Biochemist: How does a protein grip a surface where small alanines lie among charged and aromatic side chains? That is the problem at this site on a bacterial RusA family crossover junction endodeoxyribonuclease.

The target sequence is: MNRRIEFEVYGEPKGQPRARACIRGQHAAVYDPGTADAWKFAVRAAAKDAAGAAFVPFSGPVMLDLDVWIQRPKGHYSAAKTGGIKASAPMMPTGKPDCDNLAKAILDALTNAGIWLDDKQVTHLQVRKIYNTRGGARIVVEGIE

The starting minibinder is: QKYEDSFIKVKPKDADGSDDSDSFVVQVSRPKDGKSKGAKVFLLRMVSNKYEPYFAKSGSNSAIRDALKKKLPGSSKLLDKFFSKL

Predicted structure:
Amino acid sequence: MNRRIEFEVYGEPKGQPRARACIRGQHAAVYDPGTADAWKFAVRAAAKDAAGAAFVPFSGPVMLDLDVWIQRPKGHYSAAKTGGIKASAPMMPTGKPDCDNLAKAILDALTNAGIWLDDKQVTHLQVRKIYNTRGGARIVVEGIE
Amino acid sequence: QKYEDSFIKVKPKDADGSDDSDSFVVQVSRPKDGKSKGAKVFLLRMVSNKYEPYFAKSGSNSAIRDALKKKLPGSSKLLDKFFSKL
């Protein structure tokens, strides 16, 4: 049986942001704006804990399966006290963050959590995003072989 | 790698150790370059492989430690020991 790590982490999923220049006059440096920091740190901490203290990084090919939950905006709900979803609201989240950027942020967090040696080991990647009442993700990493 | 992580798992004083008991994951991330200000702490509550962000703060090691002691009041000695190594 292949080694497998499976966990759920709640939060507001973010895509990997672009680096941007620091505009403070003291240093002209490329600066991560931090918009994904909270999400990536949560994923990193959760993955490290779910793997356990004795975990040895995957050294071979791995499968990564990502179910990303986008919290449905309040504006999609009817003002009626029933709180139903408006007929005009989209079924699926087709806006930002994009699936590829969501995957990049999680790949970065999992690499930094020590789940594998290098994210090129991921030979099978599936990413889905759907609306949910709470933001978060279900993350599955499984060794192939 | 911009950050150096220090990690500890904490159970509250009244946890019974079952899989349904709350655990708290403390991750303290400090910039490696030594010139960036402040550390970051993330505190996650975990039950049955479900992780919920519980608290986050940036600041000095002492500010983070003191904030964590308020969030985890039964764990002050453990947190003092943990931070003494940072």

Structural biologist: Every structure, gain, loss and tie here is a computational estimate, not a measurement. The binder lays its strands across the target helix bearing F41, R44, A45 and D49, while its fourth strand pairs with the target backbone at E8 and Y10. Each candidate changes the best binder so far, the template.

Biochemist: What do V41->A and M46->K do in the third strand?

Structural biologist: The candidate ranks higher and becomes the template. Binder M46 only grazes target D49, whereas lysine forms a salt bridge with it. Neither side chain at binder position 41 makes a steady contact. The charge pair is a plausible cause, but the changes come together, so neither can take the credit.

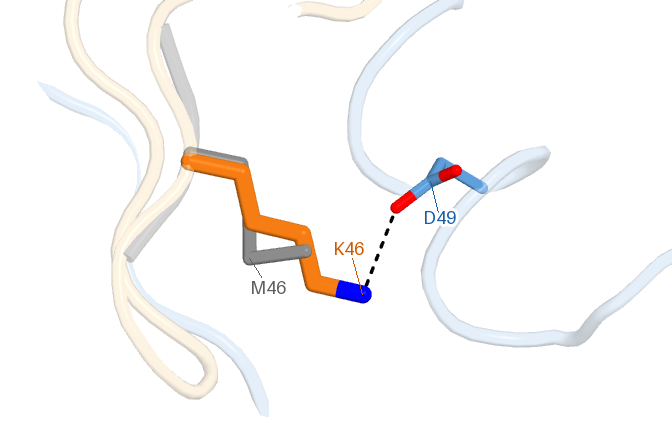
M46->K beside target D49, with the old side chain gray, the new one orange and the target blue. Each close-up shows one of several predicted models, with close polar atoms joined by dashes; the description keeps to bonds found in a majority of the models.

Biochemist: And K9->R, in the first strand?

Structural biologist: It ranks about level, so the template stays. Arginine keeps lysine's salt bridge to target D49 and adds some packing there, suggesting that either positive side chain serves.

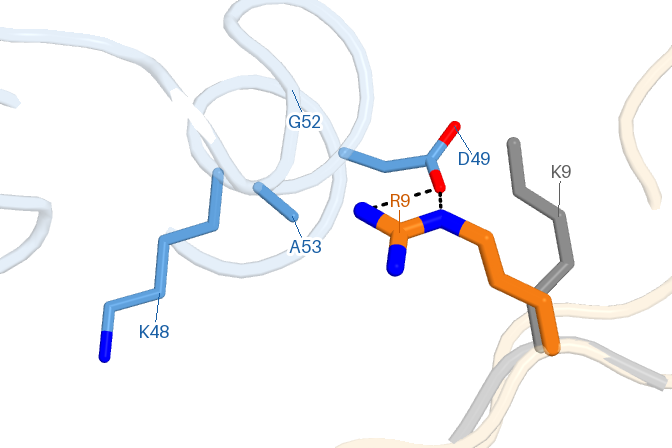
K9->R near target K48 and D49.

Biochemist: What about Y51->S with E52->R, in the fourth strand?

Structural biologist: That pair is far less likely to bind, by the model. Binder Y51 rests against target F7, V9, A46, D49 and A50, while binder E52 pairs with target R134. The candidate has no reliable pose. Serine presumably leaves a hollow and arginine may repel R134, but their effects cannot be separated.

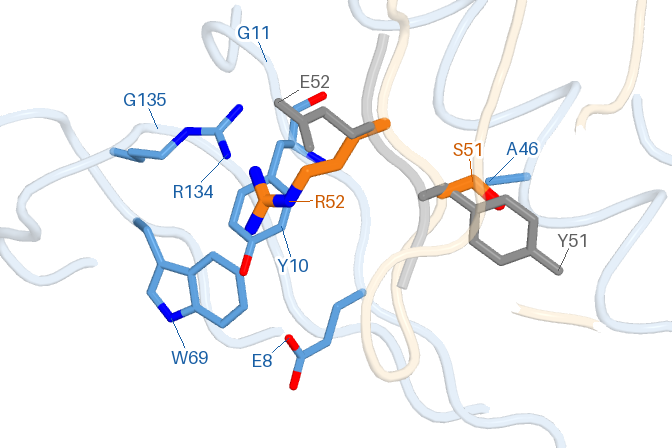
Y51->S and E52->R overlaid on the template's pose, near target Y10, A46 and R134.

Biochemist: How does Y51->E fare alone?

Structural biologist: It ranks far lower, with no trustworthy placement. Besides packing, the tyrosine hydrogen-bonds to target D49 and the backbone of A50. Glutamate could in principle keep the strand pairing, so the likely trouble is losing the ring and its hydroxyl while putting a negative charge beside D49.

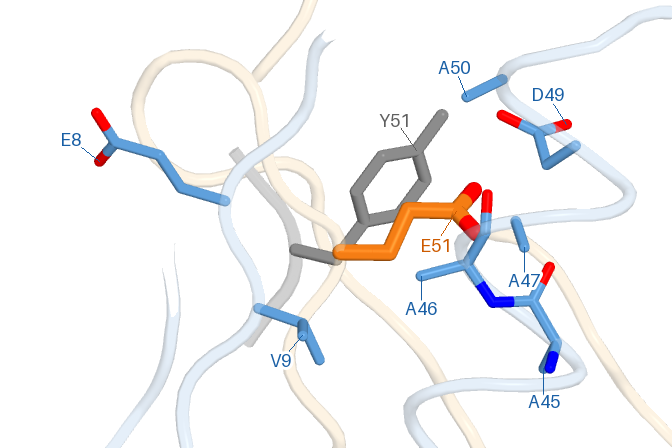
Y51->E overlaid on the template's pose, near target V9, A46, D49 and A50.

Biochemist: Suppose K40->L comes with K50->E.

Structural biologist: The result is far inferior by the score, and its pose is uncertain. In the template, binder K40 lies against target F41, and binder K50 forms a salt bridge with target E8. Glutamate could turn that attraction into repulsion, though the leucine may also contribute.

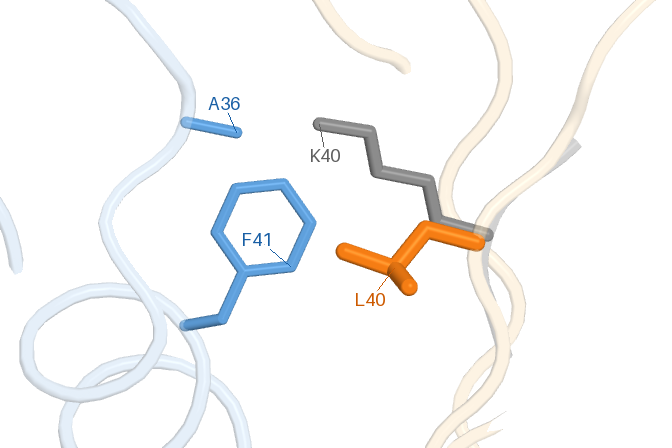
K40->L overlaid on the template's pose, near target A36 and F41.

Biochemist: What follows from Q1->K and S29->K?

Structural biologist: Together they are computed to be strongly unfavorable. The binder's terminal Q1 touches target N112, and its second-strand S29 meets target F41 and hydrogen-bonds to R44. No dependable pose emerges, but a long cation replacing serine might crowd that spot and repel the arginine.

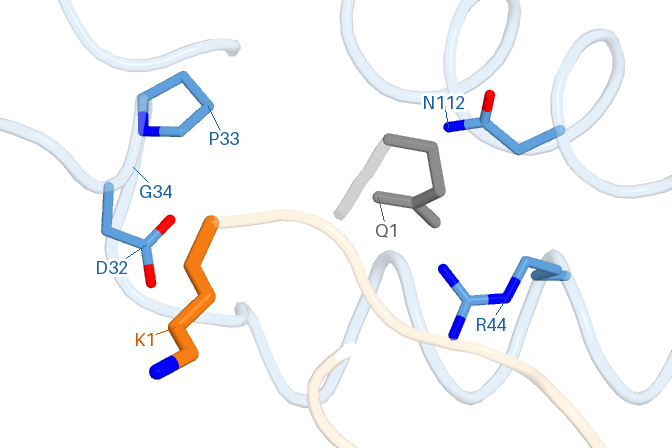
Q1->K overlaid on the template's pose, near target D32, R44 and N112.

Biochemist: And K9->F?

Structural biologist: It ranks far lower. The salt bridge to target D49 gives way to a glancing touch, and binder Y3 loses its packing against target F41. A phenyl ring offers a carboxylate neither charge nor a good hydrogen bond, so this position seems to need a polar partner for D49.

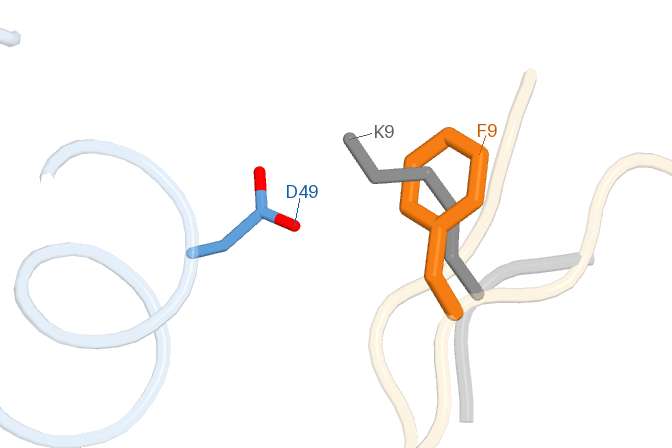
K9->F beside target D49.

Biochemist: What about F7->I with K9->H, both in the first strand?

Structural biologist: They are roughly neutral by the score, and the template stands. Binder F7 contacts target A45 and K48, while isoleucine contacts K48 and D49. Histidine replaces the salt bridge to target D49 with a hydrogen bond. That fits the need for a polar partner, although the isoleucine could be compensating.

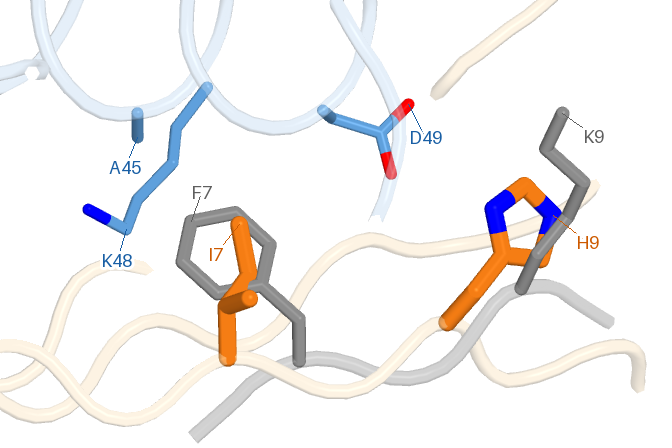
F7->I and K9->H near target A45, K48 and D49.

Biochemist: How does F42->L do, in the third strand?

Structural biologist: It is superior by the score and joins the template. Phenylalanine lies against target A38 and A42, and leucine against target F41 and A42. The smaller hydrophobic side chain may fit the helix better. Other contacts shift too: binder Q27 gains target F41, binder Y3 trades F41 for N112, and binder D5 replaces binder F7 against target K48.

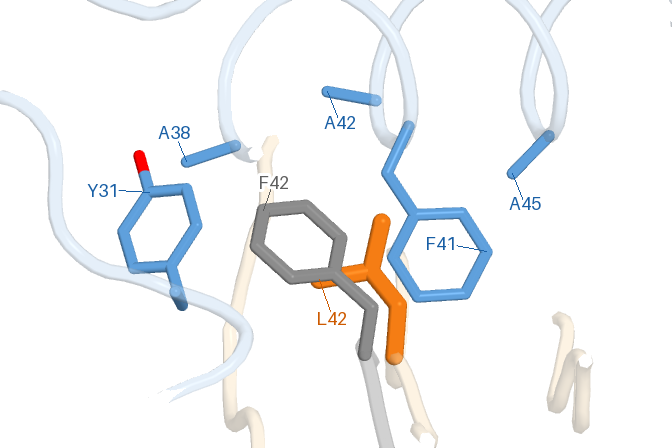
F42->L near target A38, F41 and A42.

Biochemist: And L44->Y, along the same strand?

Structural biologist: The candidate is far less likely to bind, by the model, and cannot be placed with confidence. Binder L44 sits on target A45 and A46. Alanines let a partner approach closely, so there is probably too little room for tyrosine.

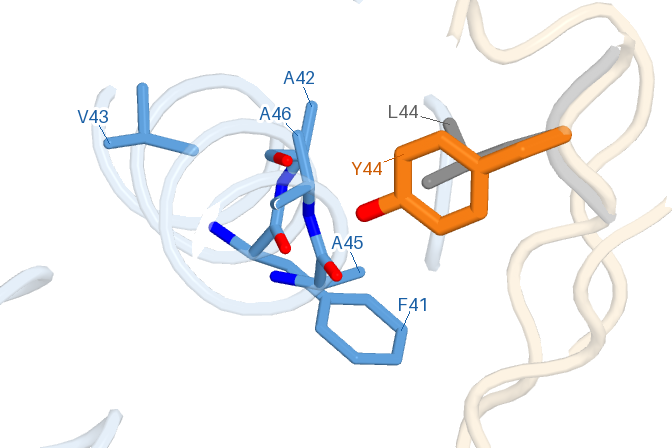
L44->Y overlaid on the template's pose, near target A42, A45 and A46.

Biochemist: What happens with K2->N and A41->I?

Structural biologist: They rank lower. Binder K2, in a loop, forms a salt bridge with target D108 and contacts N112, despite lying near the positive target K40. Asparagine holds no steady contact. Binder position 41 only brushes target F41 either way, so the lost loop contacts are the likelier explanation.

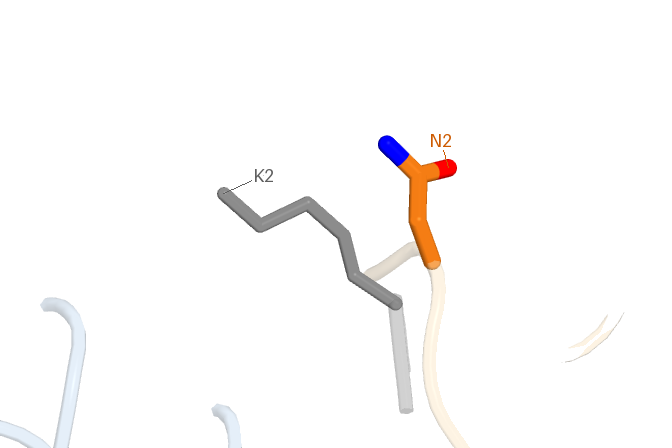
K2->N, with the old binder overlaid on the new pose and no target residue close enough to draw.

Biochemist: And L44->F with A56->G?

Structural biologist: That combination is far inferior by the score, without a credible pose. Phenylalanine may crowd target A45 and A46 much as tyrosine might. However, glycine also removes the binder methyl group that touches target Y31, and it could loosen the fourth strand.

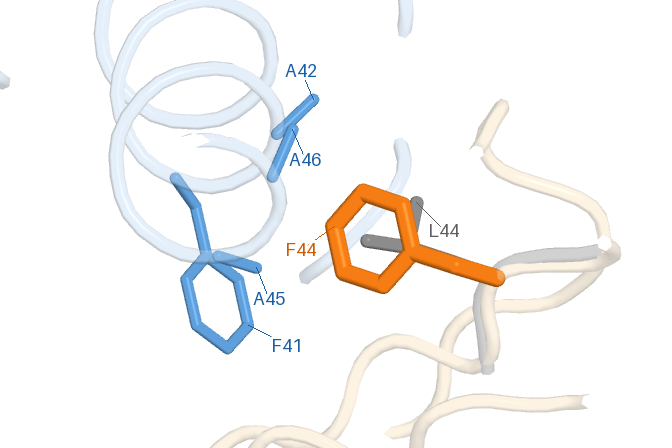
L44->F overlaid on the template's pose, near target F41, A45 and A46.

Biochemist: What do K46->R and K50->M give?

Structural biologist: The rank is essentially unchanged, so neither is kept. Arginine preserves the salt bridge to target D49. Methionine lies along target E8, as lysine does, and also reaches Y10, suggesting that a long neutral side chain can serve there.

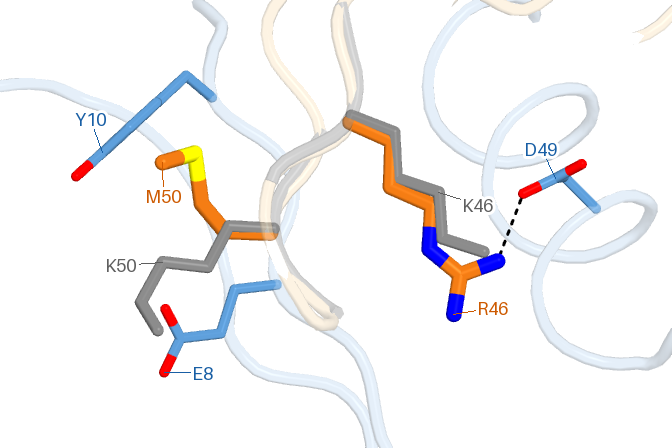
K46->R and K50->M near target E8, Y10 and D49.

Biochemist: How about Q27->D, in the second strand, with K46->Y?

Structural biologist: The pair is computed to be strongly unfavorable. Aspartate keeps glutamine's contacts with target F41 and A45 and adds salt bridges to R44 and K48. But tyrosine loses the bridge to target D49, and binder S29 loses its hydrogen bond to target R44. The new charge pairs may not repay those losses or the cost of partly burying a carboxylate.

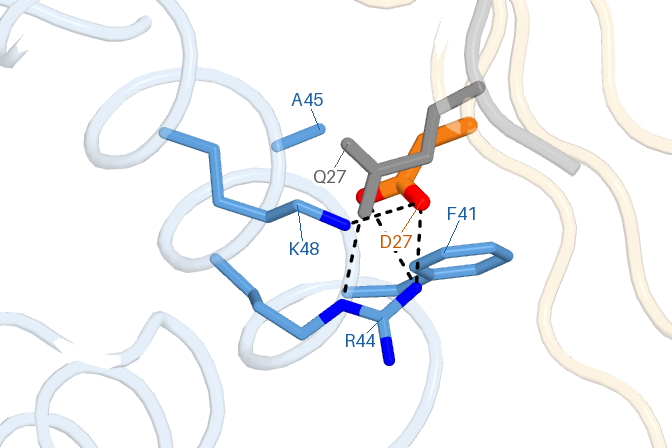
Q27->D near target F41, R44, A45 and K48.

Biochemist: And L44->D?

Structural biologist: It ranks far lower, and its placement is unresolved. Aspartate would put a charge against the methyl groups of target A45 and A46, where leucine offers hydrocarbon. Taken with the aromatic changes, this suggests that both size and nonpolar character matter here.

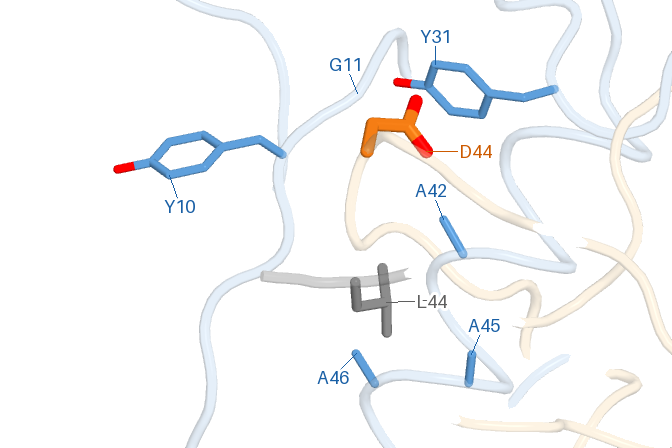
L44->D overlaid on the template's pose, near target A42, A45 and A46.

Biochemist: What does K40->R do in the third strand?

Structural biologist: It makes the candidate less likely to bind, by the model. In this template, binder K40 only skims target F41. Arginine packs against target Y31 and F41 but also approaches R44, and that repulsion may outweigh the added contact.

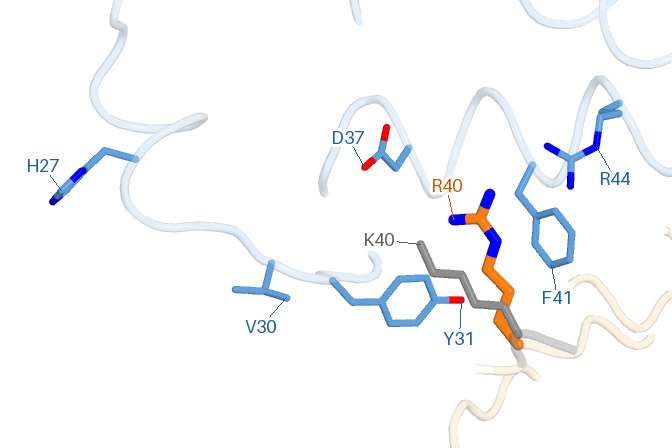
K40->R near target Y31, F41 and R44.

Biochemist: And F7->H with K46->Y?

Structural biologist: They are inferior by the score. Binder F7 has no steady contact in this template, while histidine touches and hydrogen-bonds to target D49. Tyrosine, however, scarcely reaches D49. The new hydrogen bond perhaps fails to replace lysine's salt bridge.

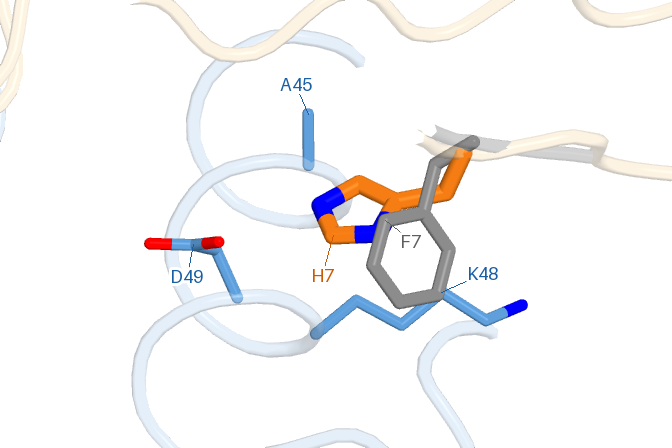
F7->H near target A45, K48 and D49.

Biochemist: What about K46->R with N49->I, in the loop before the fourth strand?

Structural biologist: That candidate ranks far lower. Binder N49 hydrogen-bonds to the target backbone at E6 and E8 and rests on target F7. Isoleucine loses all of this and merely grazes target D49, while arginine now makes no steady contact. Since arginine is tolerated alongside K50->M, the loop change is the stronger suspect.

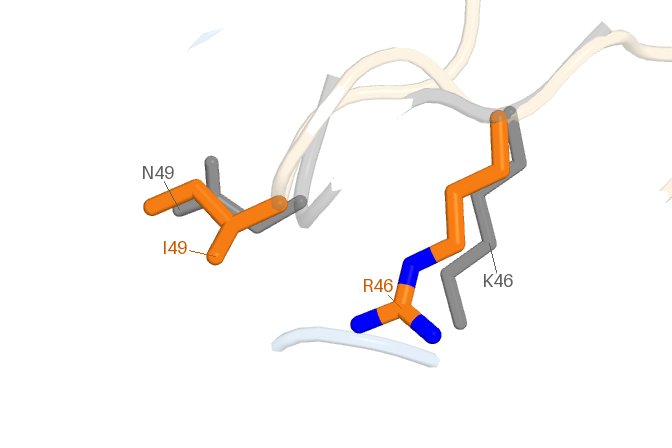
K46->R and N49->I, with the old binder overlaid on the new pose and no target residue close enough to draw.

Biochemist: Which design is best overall?

Structural biologist: The one carrying V41->A, F42->L and M46->K, which ranks far higher than the start and has a confidently predicted interface.

Its sequence is: QKYEDSFIKVKPKDADGSDDSDSFVVQVSRPKDGKSKGAKALLLRKVSNKYEPYFAKSGSNSAIRDALKKKLPGSSKLLDKFFSKL

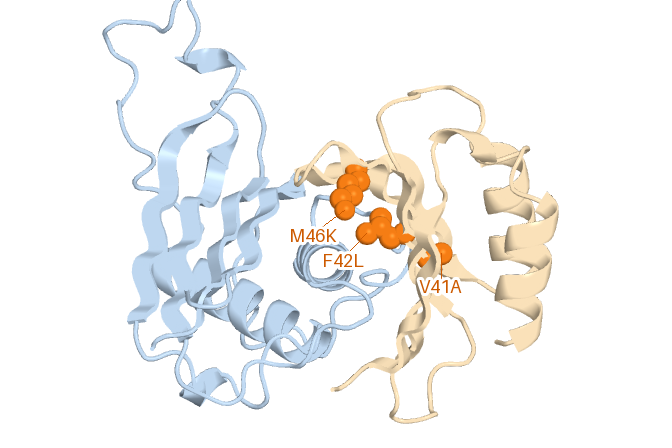
The final complex, with the target pale blue, the binder pale orange and the changed side chains as orange spheres.

Biochemist: So what does this target want from a binder?

Structural biologist: The predictions favor moderately sized hydrophobic side chains against the helix, with binder L42 on target F41 and A42, and binder L44 on target A45 and A46. They favor tyrosine at binder position 51, between the target's helix and strand, and binder N49 bonding to that strand's edge. Around this core they favor polar partners: binder K9 and K46 for target D49, binder D5 and S29 for target R44, binder K2 for target D108, and binder E52 for target R134. Several of those assignments rest only on contacts or paired changes.

On the binder, the predictions argue against aromatic or acidic residues at 44, glutamate at 51, phenylalanine at 9 and arginine at 40. Extra contacts alone do not earn a higher rank, and they seem a poor trade when they cost an existing salt bridge or bring like charges together.